Reading an antibody interface on a (2Fe-2S)-binding protein

The target, a (2Fe-2S)-binding protein from Pseudomonadota: MSYVTLCKAKNIMEGELAAFSIDGDDVMLVWPDGGEMKAFQGTCPHQKVPLWSTFNGRIITCQFHNWVFDGRTGKGLSPTGCELKEYPLRIEDGMVQVQLQP

The starting antibody Fv: VH: QVQLVQSGAEVKKPGASVKVSCRASGYTFIKFFISWVRQAPGQGLEWMGWIEPYYGKTDYSQKLQGRVTMTTDTSTNTVYMELRTLQSDDTAVYYCARDNPGDYPIYEDAGLDVWGQGTTVTVSS VL: DVVMTQSPLSLPVTLGQPASISCRSSQSVQRDRGRAYLNWFQQGPGQSPRRLIYKADIEASGVPDRFSGSGSGTDFTLKISRVEAEDVGVYYCMQDLQKPRTFGGGTKVEIK

Numbering is sequential along each chain. The heavy chain meets a hydrophobic patch formed by target Val49, Pro50, Trp52 and Phe64, and a neighboring strand carrying Ala19 and Phe20. The light chain sits by target Asn11, Met13 and Glu16.

Every structure and outcome here is a computed prediction, not a laboratory measurement. Each mutant is built on the running best, initially the starting Fv, and its edits are kept only if it ranks higher.

Would heavy-chain E52Q, Y107T and G111Y improve binding or worsen it? Glu52 lies against target Trp52 and Phe64, Tyr107 touches target Ala19 and hydrogen-bonds to Asp26, and Gly111 has no steady contact. The prediction is better, so these edits carry forward. Gln52 keeps the same partners, Thr107 meets target Phe20, and Tyr111 makes no lasting contact. Removing a charge beside aromatic rings may help, though no edit is isolated.

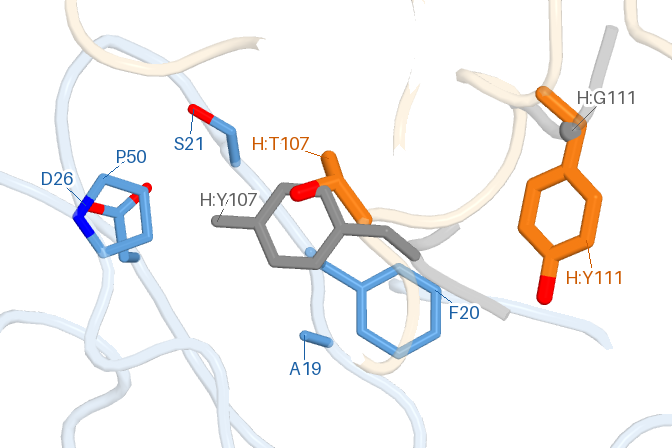
Heavy-chain Y107T and G111Y with target Ala19, Phe20 and Asp26; old side chains are gray, new ones orange and target residues blue. Throughout, dashed lines are the polar contacts of just the one model drawn; the text goes by what most predictions agree on, which may be fewer bonds.

True or false: heavy-chain I30T, F32Y and I106N weaken binding? Ile30 touches target Val49, Phe32 grazes target Trp52, and Ile106 pairs its backbone with target Ala19. False; predicted binding hardly shifts. Asn106 keeps that pairing and adds contact with target Trp52, while Thr30 loosens and Thr107 leaves target Phe20. Gains and losses may cancel.

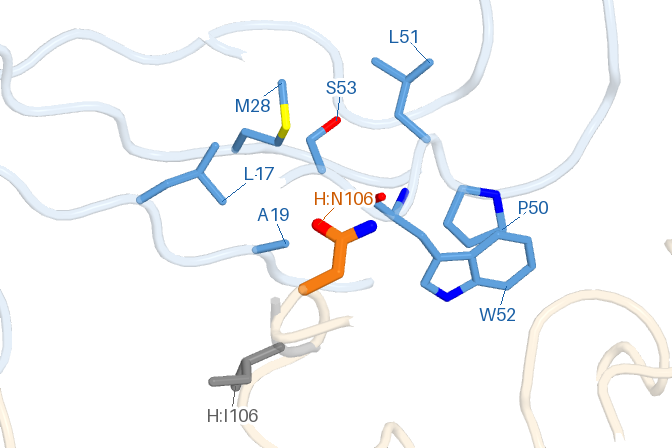
Heavy-chain I106N with target Ala19 and Trp52.

Do heavy-chain I30M, K31W and P105Y give the target a stronger partner? Ile30 touches target Val49, Lys31 forms a salt bridge with target Asp26, and Pro105 rests on target Ser53 and Thr54. No, a weaker one is predicted. Met30 leaves target Val49. Trp31 and Tyr105 both reach target Asp26, but neither offsets its charge, a plausible cost.

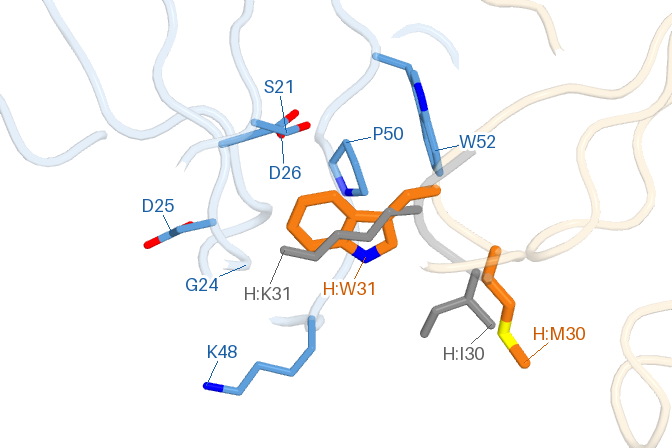
Heavy-chain K31W and I30M with target Asp26, Pro50 and Trp52.

Would heavy-chain Y54I and Y55K with light-chain R33M bind better or worse? Tyr54 hydrogen-bonds to target Gln47, Tyr55 covers target Val49, Trp52, Phe64 and His65, and Arg33 pairs with target Asp33. Far worse, says the model, which cannot place the binder reliably. Losing both rings and a salt bridge together probably removes too much support.

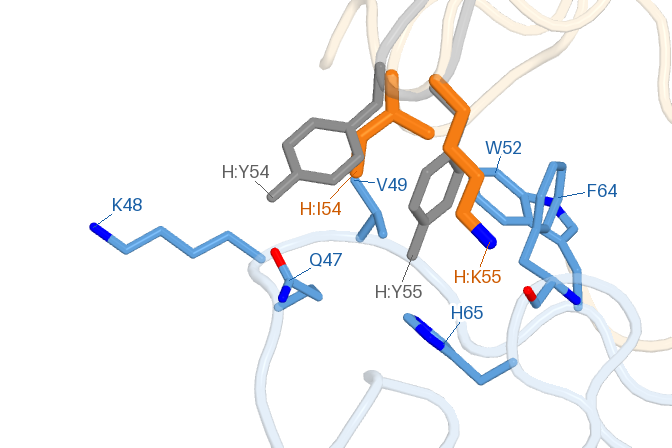
Heavy-chain Y55K and Y54I, laid onto the earlier pose, with target Gln47, Trp52 and Phe64.

True or false: heavy-chain Q52D, Y55F and T107Y make a weaker binder? Gln52 and Tyr55 share target Trp52 and Phe64, Tyr55 hydrogen-bonds to target His65, and Thr107 touches target Phe20. True, far weaker in prediction, with no dependable placement. Aspartate brings charge to the aromatic patch and phenylalanine lacks tyrosine's hydroxyl; either could contribute.

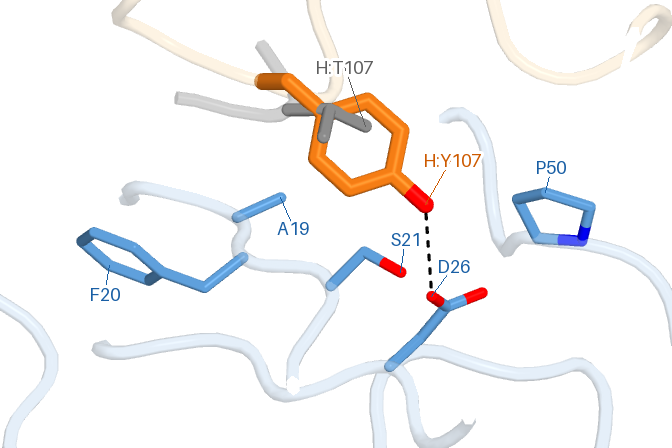
Heavy-chain T107Y with target Ala19, Phe20 and Asp26.

Is the partner stronger with heavy-chain I106N and T107S plus light-chain G34M? Ile106 bonds to target Ala19's backbone, Thr107 touches target Phe20, and Gly34 skims target Met13 and Glu16. No, it is predicted weaker. Asn106 meets target Trp52 and Met34 meets target Glu16, but the backbone pairing and the Phe20 contact disappear, suggesting a poorer hold on the strand.

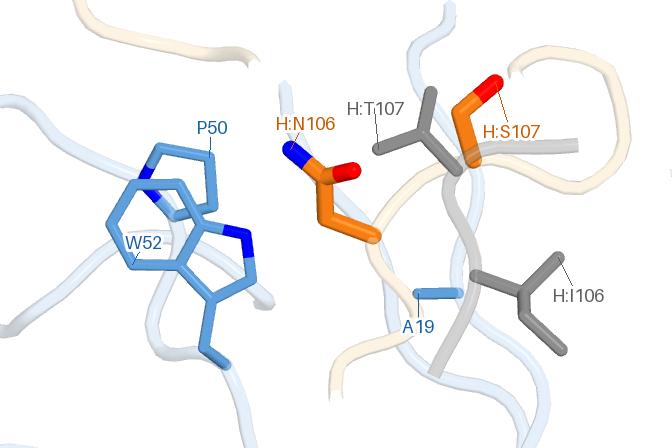
Heavy-chain I106N and T107S, the old binder laid onto the new pose, with target Ala19 and Trp52.

Would heavy-chain Y54L, K57M and Y104I bind better or worse? Tyr54 meets target Gln47 and Val49, Lys57 meets target Phe64, and Tyr104 spans target Trp52, Gln63 and Phe64. The prediction is far worse. Met57 holds its contact, but Leu54 retains only target Val49 and Ile104 only target Trp52. Aliphatic side chains seem to lack the tyrosines' reach.

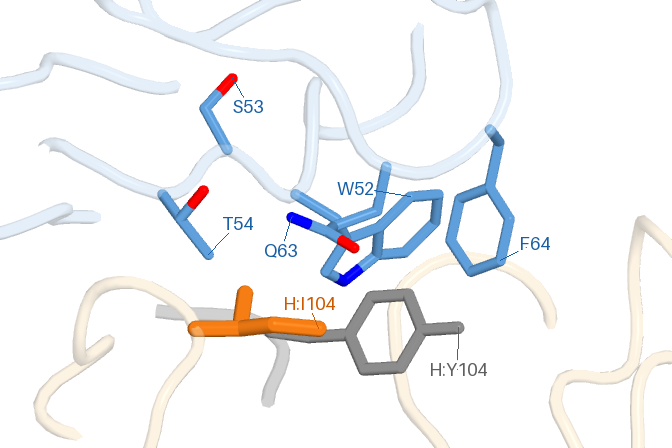
Heavy-chain Y104I with target Trp52, Gln63 and Phe64.

True or false: heavy-chain Y104R with light-chain R35N and I58A weakens binding? Tyr104 covers the aromatic patch, Arg35 hydrogen-bonds to the backbone of target Lys10 and Asn11, and Ile58 touches target Asn11. True; modelled binding is far weaker, and the complex is too uncertain to read. Both chains probably lose footholds at once.

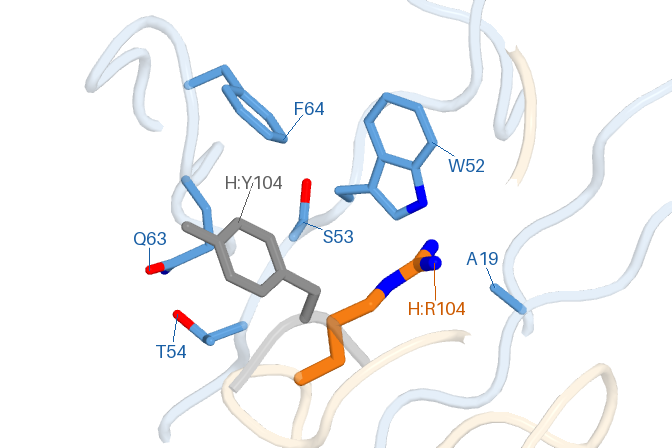
Heavy-chain Y104R, laid onto the earlier pose, with target Trp52, Gln63 and Phe64.

Do heavy-chain Y55W and P105Y with light-chain R33W make a stronger partner? Tyr55 sits on the patch and bonds to target His65, Pro105 touches target Ser53 and Thr54, and Arg33 pairs with target Asp33. No, a far weaker one is expected. Trp55 stays on the patch without that bond, Tyr105 moves to target Ala19 and Trp52, and Trp33 forfeits the salt bridge. Bulk seems a poor substitute for polar pairing.

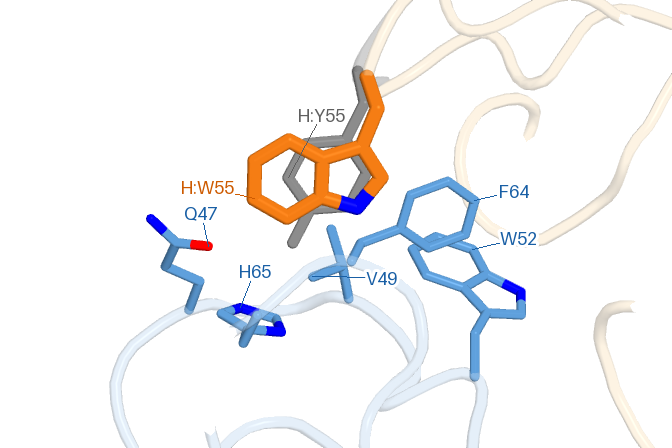
Heavy-chain Y55W with target Trp52, Phe64 and His65.

Would heavy-chain P105M and T107L with light-chain R35W bind better or worse? Pro105 rests on target Ser53 and Thr54, Thr107 on target Phe20, and Arg35 bonds to the backbone around target Asn11. Worse, as computed. Met105 reaches target Leu17 and Ala19, and Leu107 keeps target Phe20. Trp35 touches target Asn11 without arginine's hydrogen bonds, perhaps the costlier change.

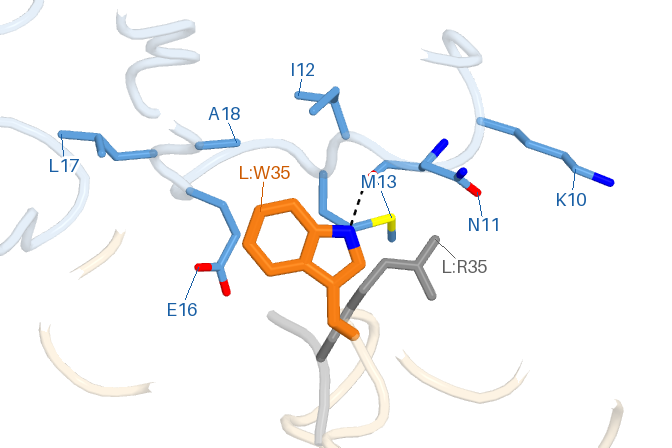
Light-chain R35W with target Lys10, Asn11 and Glu16.

True or false: heavy-chain I106N, E108M and A110N weaken binding? Ile106 and Glu108 form backbone bonds with target Ala19, Glu108 touches target Phe20, and Ala110 has no steady partner. False; predicted binding strengthens, and this becomes the running best. Asn106 makes no lasting contact, and Met108 and Asn110 only brush the strand, so contacts do not explain the gain. I106N has now accompanied a tie, a loss and a gain, so it cannot take the credit alone.

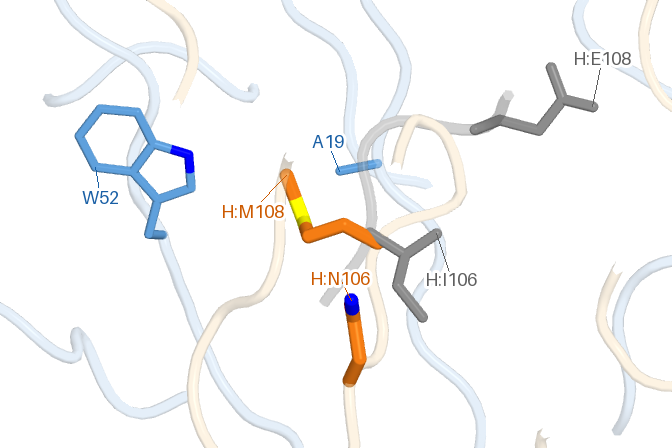
Heavy-chain E108M and I106N, the old binder laid onto the new pose, with target Ala19 and Trp52.

Do heavy-chain Y55Q and N110Q with light-chain I58S give a stronger partner? Tyr55 covers the patch, Asn110 brushes target Ala19 and Ser21, and Ile58 touches target Asn11. No, the model favors the running best. Gln110 bonds to target Ser21's backbone and Ser58 to target Asn11, but Gln55 only grazes target Phe64. The new bonds apparently cannot repay the lost ring.

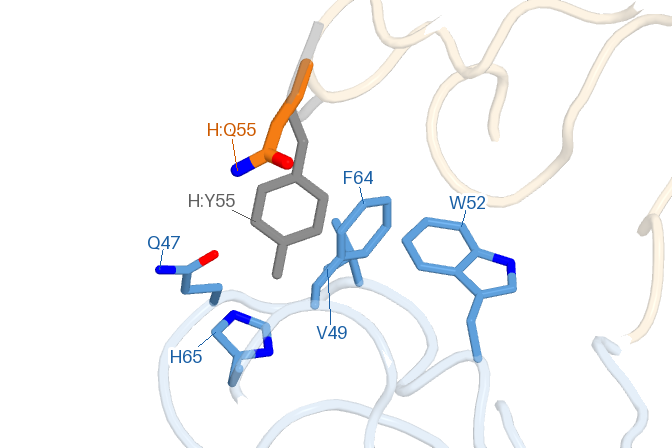
Heavy-chain Y55Q with target Trp52, Phe64 and His65.

Would heavy-chain F32Y and L112E with light-chain R31N bind better or worse? Phe32 skims target Ser21 and Trp52, and the others have no steady contact. Better, the model predicts, so these edits carry forward. The new residues hardly meet the target, but heavy-chain Lys31 and Tyr55 gain hydrogen bonds to target Ser21 and His65 respectively. The benefit may be indirect, through loop positioning.

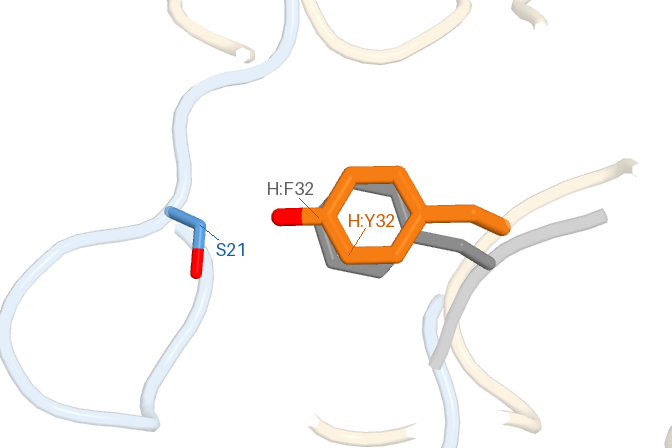
Heavy-chain F32Y with target Ser21.

True or false: heavy-chain F33R and N106F with light-chain R33Y weaken binding? Phe33 touches target Trp52, Asn106 now bonds to the backbone of target Leu17 and Ser53, and Arg33 pairs with target Asp33. True, in prediction. The new heavy-chain arginine loses contact, Phe106 touches the same residues without bonding, and light-chain Tyr33 trades the salt bridge for a hydrogen bond. Each loss could matter.

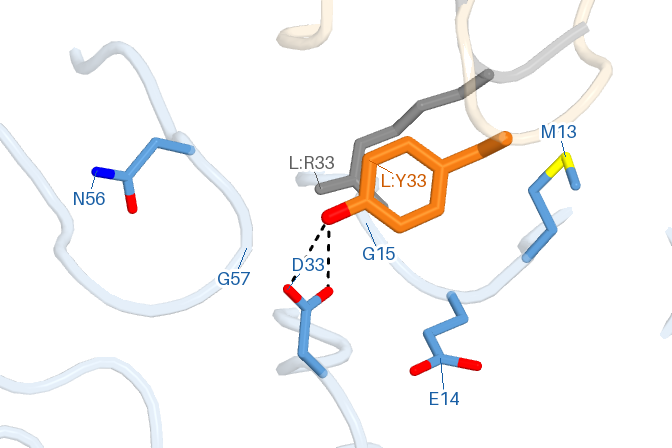
Light-chain R33Y with target Gly15, Asp33 and Asn56.

Is the partner stronger with heavy-chain Y32L and T107D plus light-chain I58T? Tyr32 skims target Ser21, Thr107 skims target Ala19 and Trp52, and Ile58 touches target Asn11. No, it is predicted far weaker. Leu32 and Thr58 disengage, Asp107 meets target Phe20, and heavy-chain Asp109 loses its backbone bond to target Ala19. Added charge may unsettle this loop.

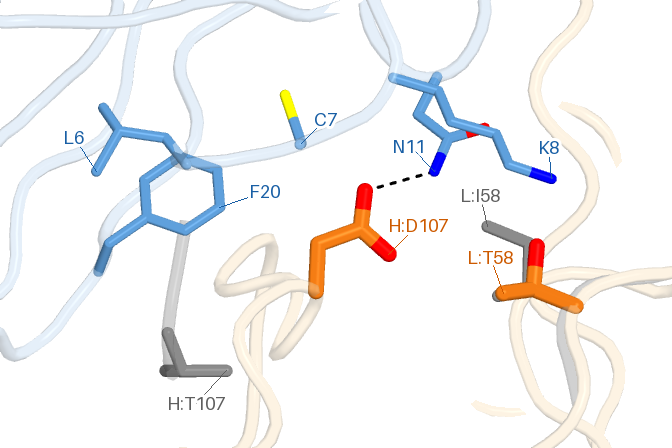
Heavy-chain T107D and light-chain I58T, the old binder laid onto the new pose, with target Asn11 and Phe20.

Would heavy-chain K31L, F33R and K57R bind better or worse? Lys31 bonds to target Ser21 and Asp26, Phe33 touches target Trp52, and Lys57 touches target Phe64. Worse, as modelled. The binder shifts, Leu31 lies against target Pro50 and Phe64, and neither arginine holds a contact. The lost salt bridge and ring probably helped set the orientation.

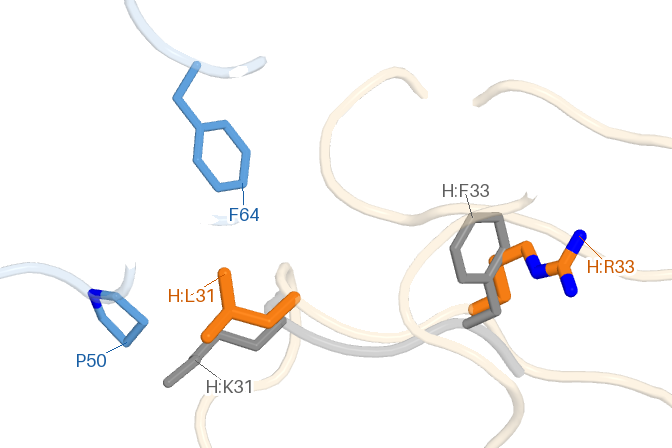
Heavy-chain K31L and F33R, the old binder laid onto the new pose, with target Pro50 and Phe64.

True or false: heavy-chain K31D and Y55F with light-chain R33T weaken binding? Lys31 pairs with target Asp26, Tyr55 bonds to target His65, and Arg33 pairs with target Asp33. True, predicted binding is far weaker. Asp31 still bonds to target Ser21 but faces Asp26 with a like charge, Phe55 loses target His65, and Thr33 loses its salt bridge. Repulsion likely compounds the missing bonds.

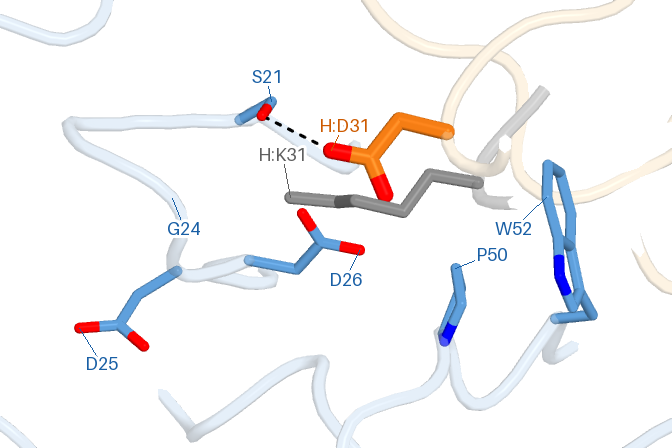
Heavy-chain K31D with target Ser21 and Asp26.

The overall best carries heavy-chain F32Y, E52Q, I106N, Y107T, E108M, A110N, G111Y and L112E, plus light-chain R31N. It is predicted to bind far better than the start, with a confidently modelled interface.

Its sequence: VH: QVQLVQSGAEVKKPGASVKVSCRASGYTFIKYFISWVRQAPGQGLEWMGWIQPYYGKTDYSQKLQGRVTMTTDTSTNTVYMELRTLQSDDTAVYYCARDNPGDYPNTMDNYEDVWGQGTTVTVSS VL: DVVMTQSPLSLPVTLGQPASISCRSSQSVQNDRGRAYLNWFQQGPGQSPRRLIYKADIEASGVPDRFSGSGSGTDFTLKISRVEAEDVGVYYCMQDLQKPRTFGGGTKVEIK

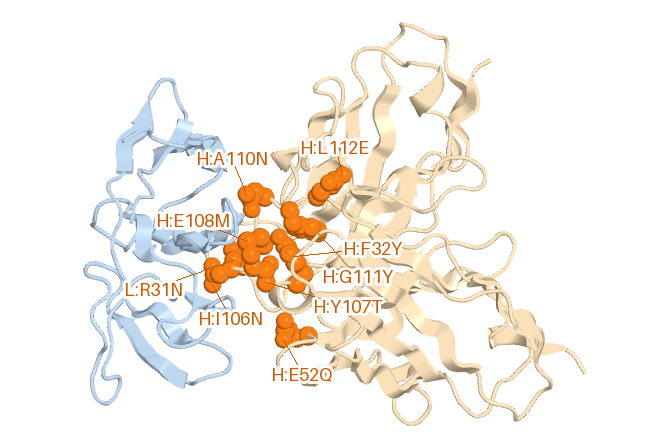
The final complex, target pale blue and binder pale orange, with side chains that differ from the start as orange spheres.

So what does this target want? Edits always came in groups, so single positions remain inferences. The predictions favor aromatic rings at heavy-chain 33, 54, 55 and 104 around target Val49, Trp52 and Phe64, with neutral Gln52 alongside and tyrosines that can bond to target Gln47 and His65. They favor positive charges opposite the target's acids: heavy-chain Lys31 at Asp26, light-chain Arg33 at Asp33 and light-chain Arg35 at Glu16, with light-chain Ile58 against target Asn11. From heavy-chain Asn106 to Asn110, they favor a loop that hydrogen-bonds to the target backbone at Leu17, Ala19 and Ser21, with small, neutral Thr107 and with Met108 against target Phe20. They disfavor replacing those rings, trading salt bridges for bulk, and placing an acid beside target Asp26.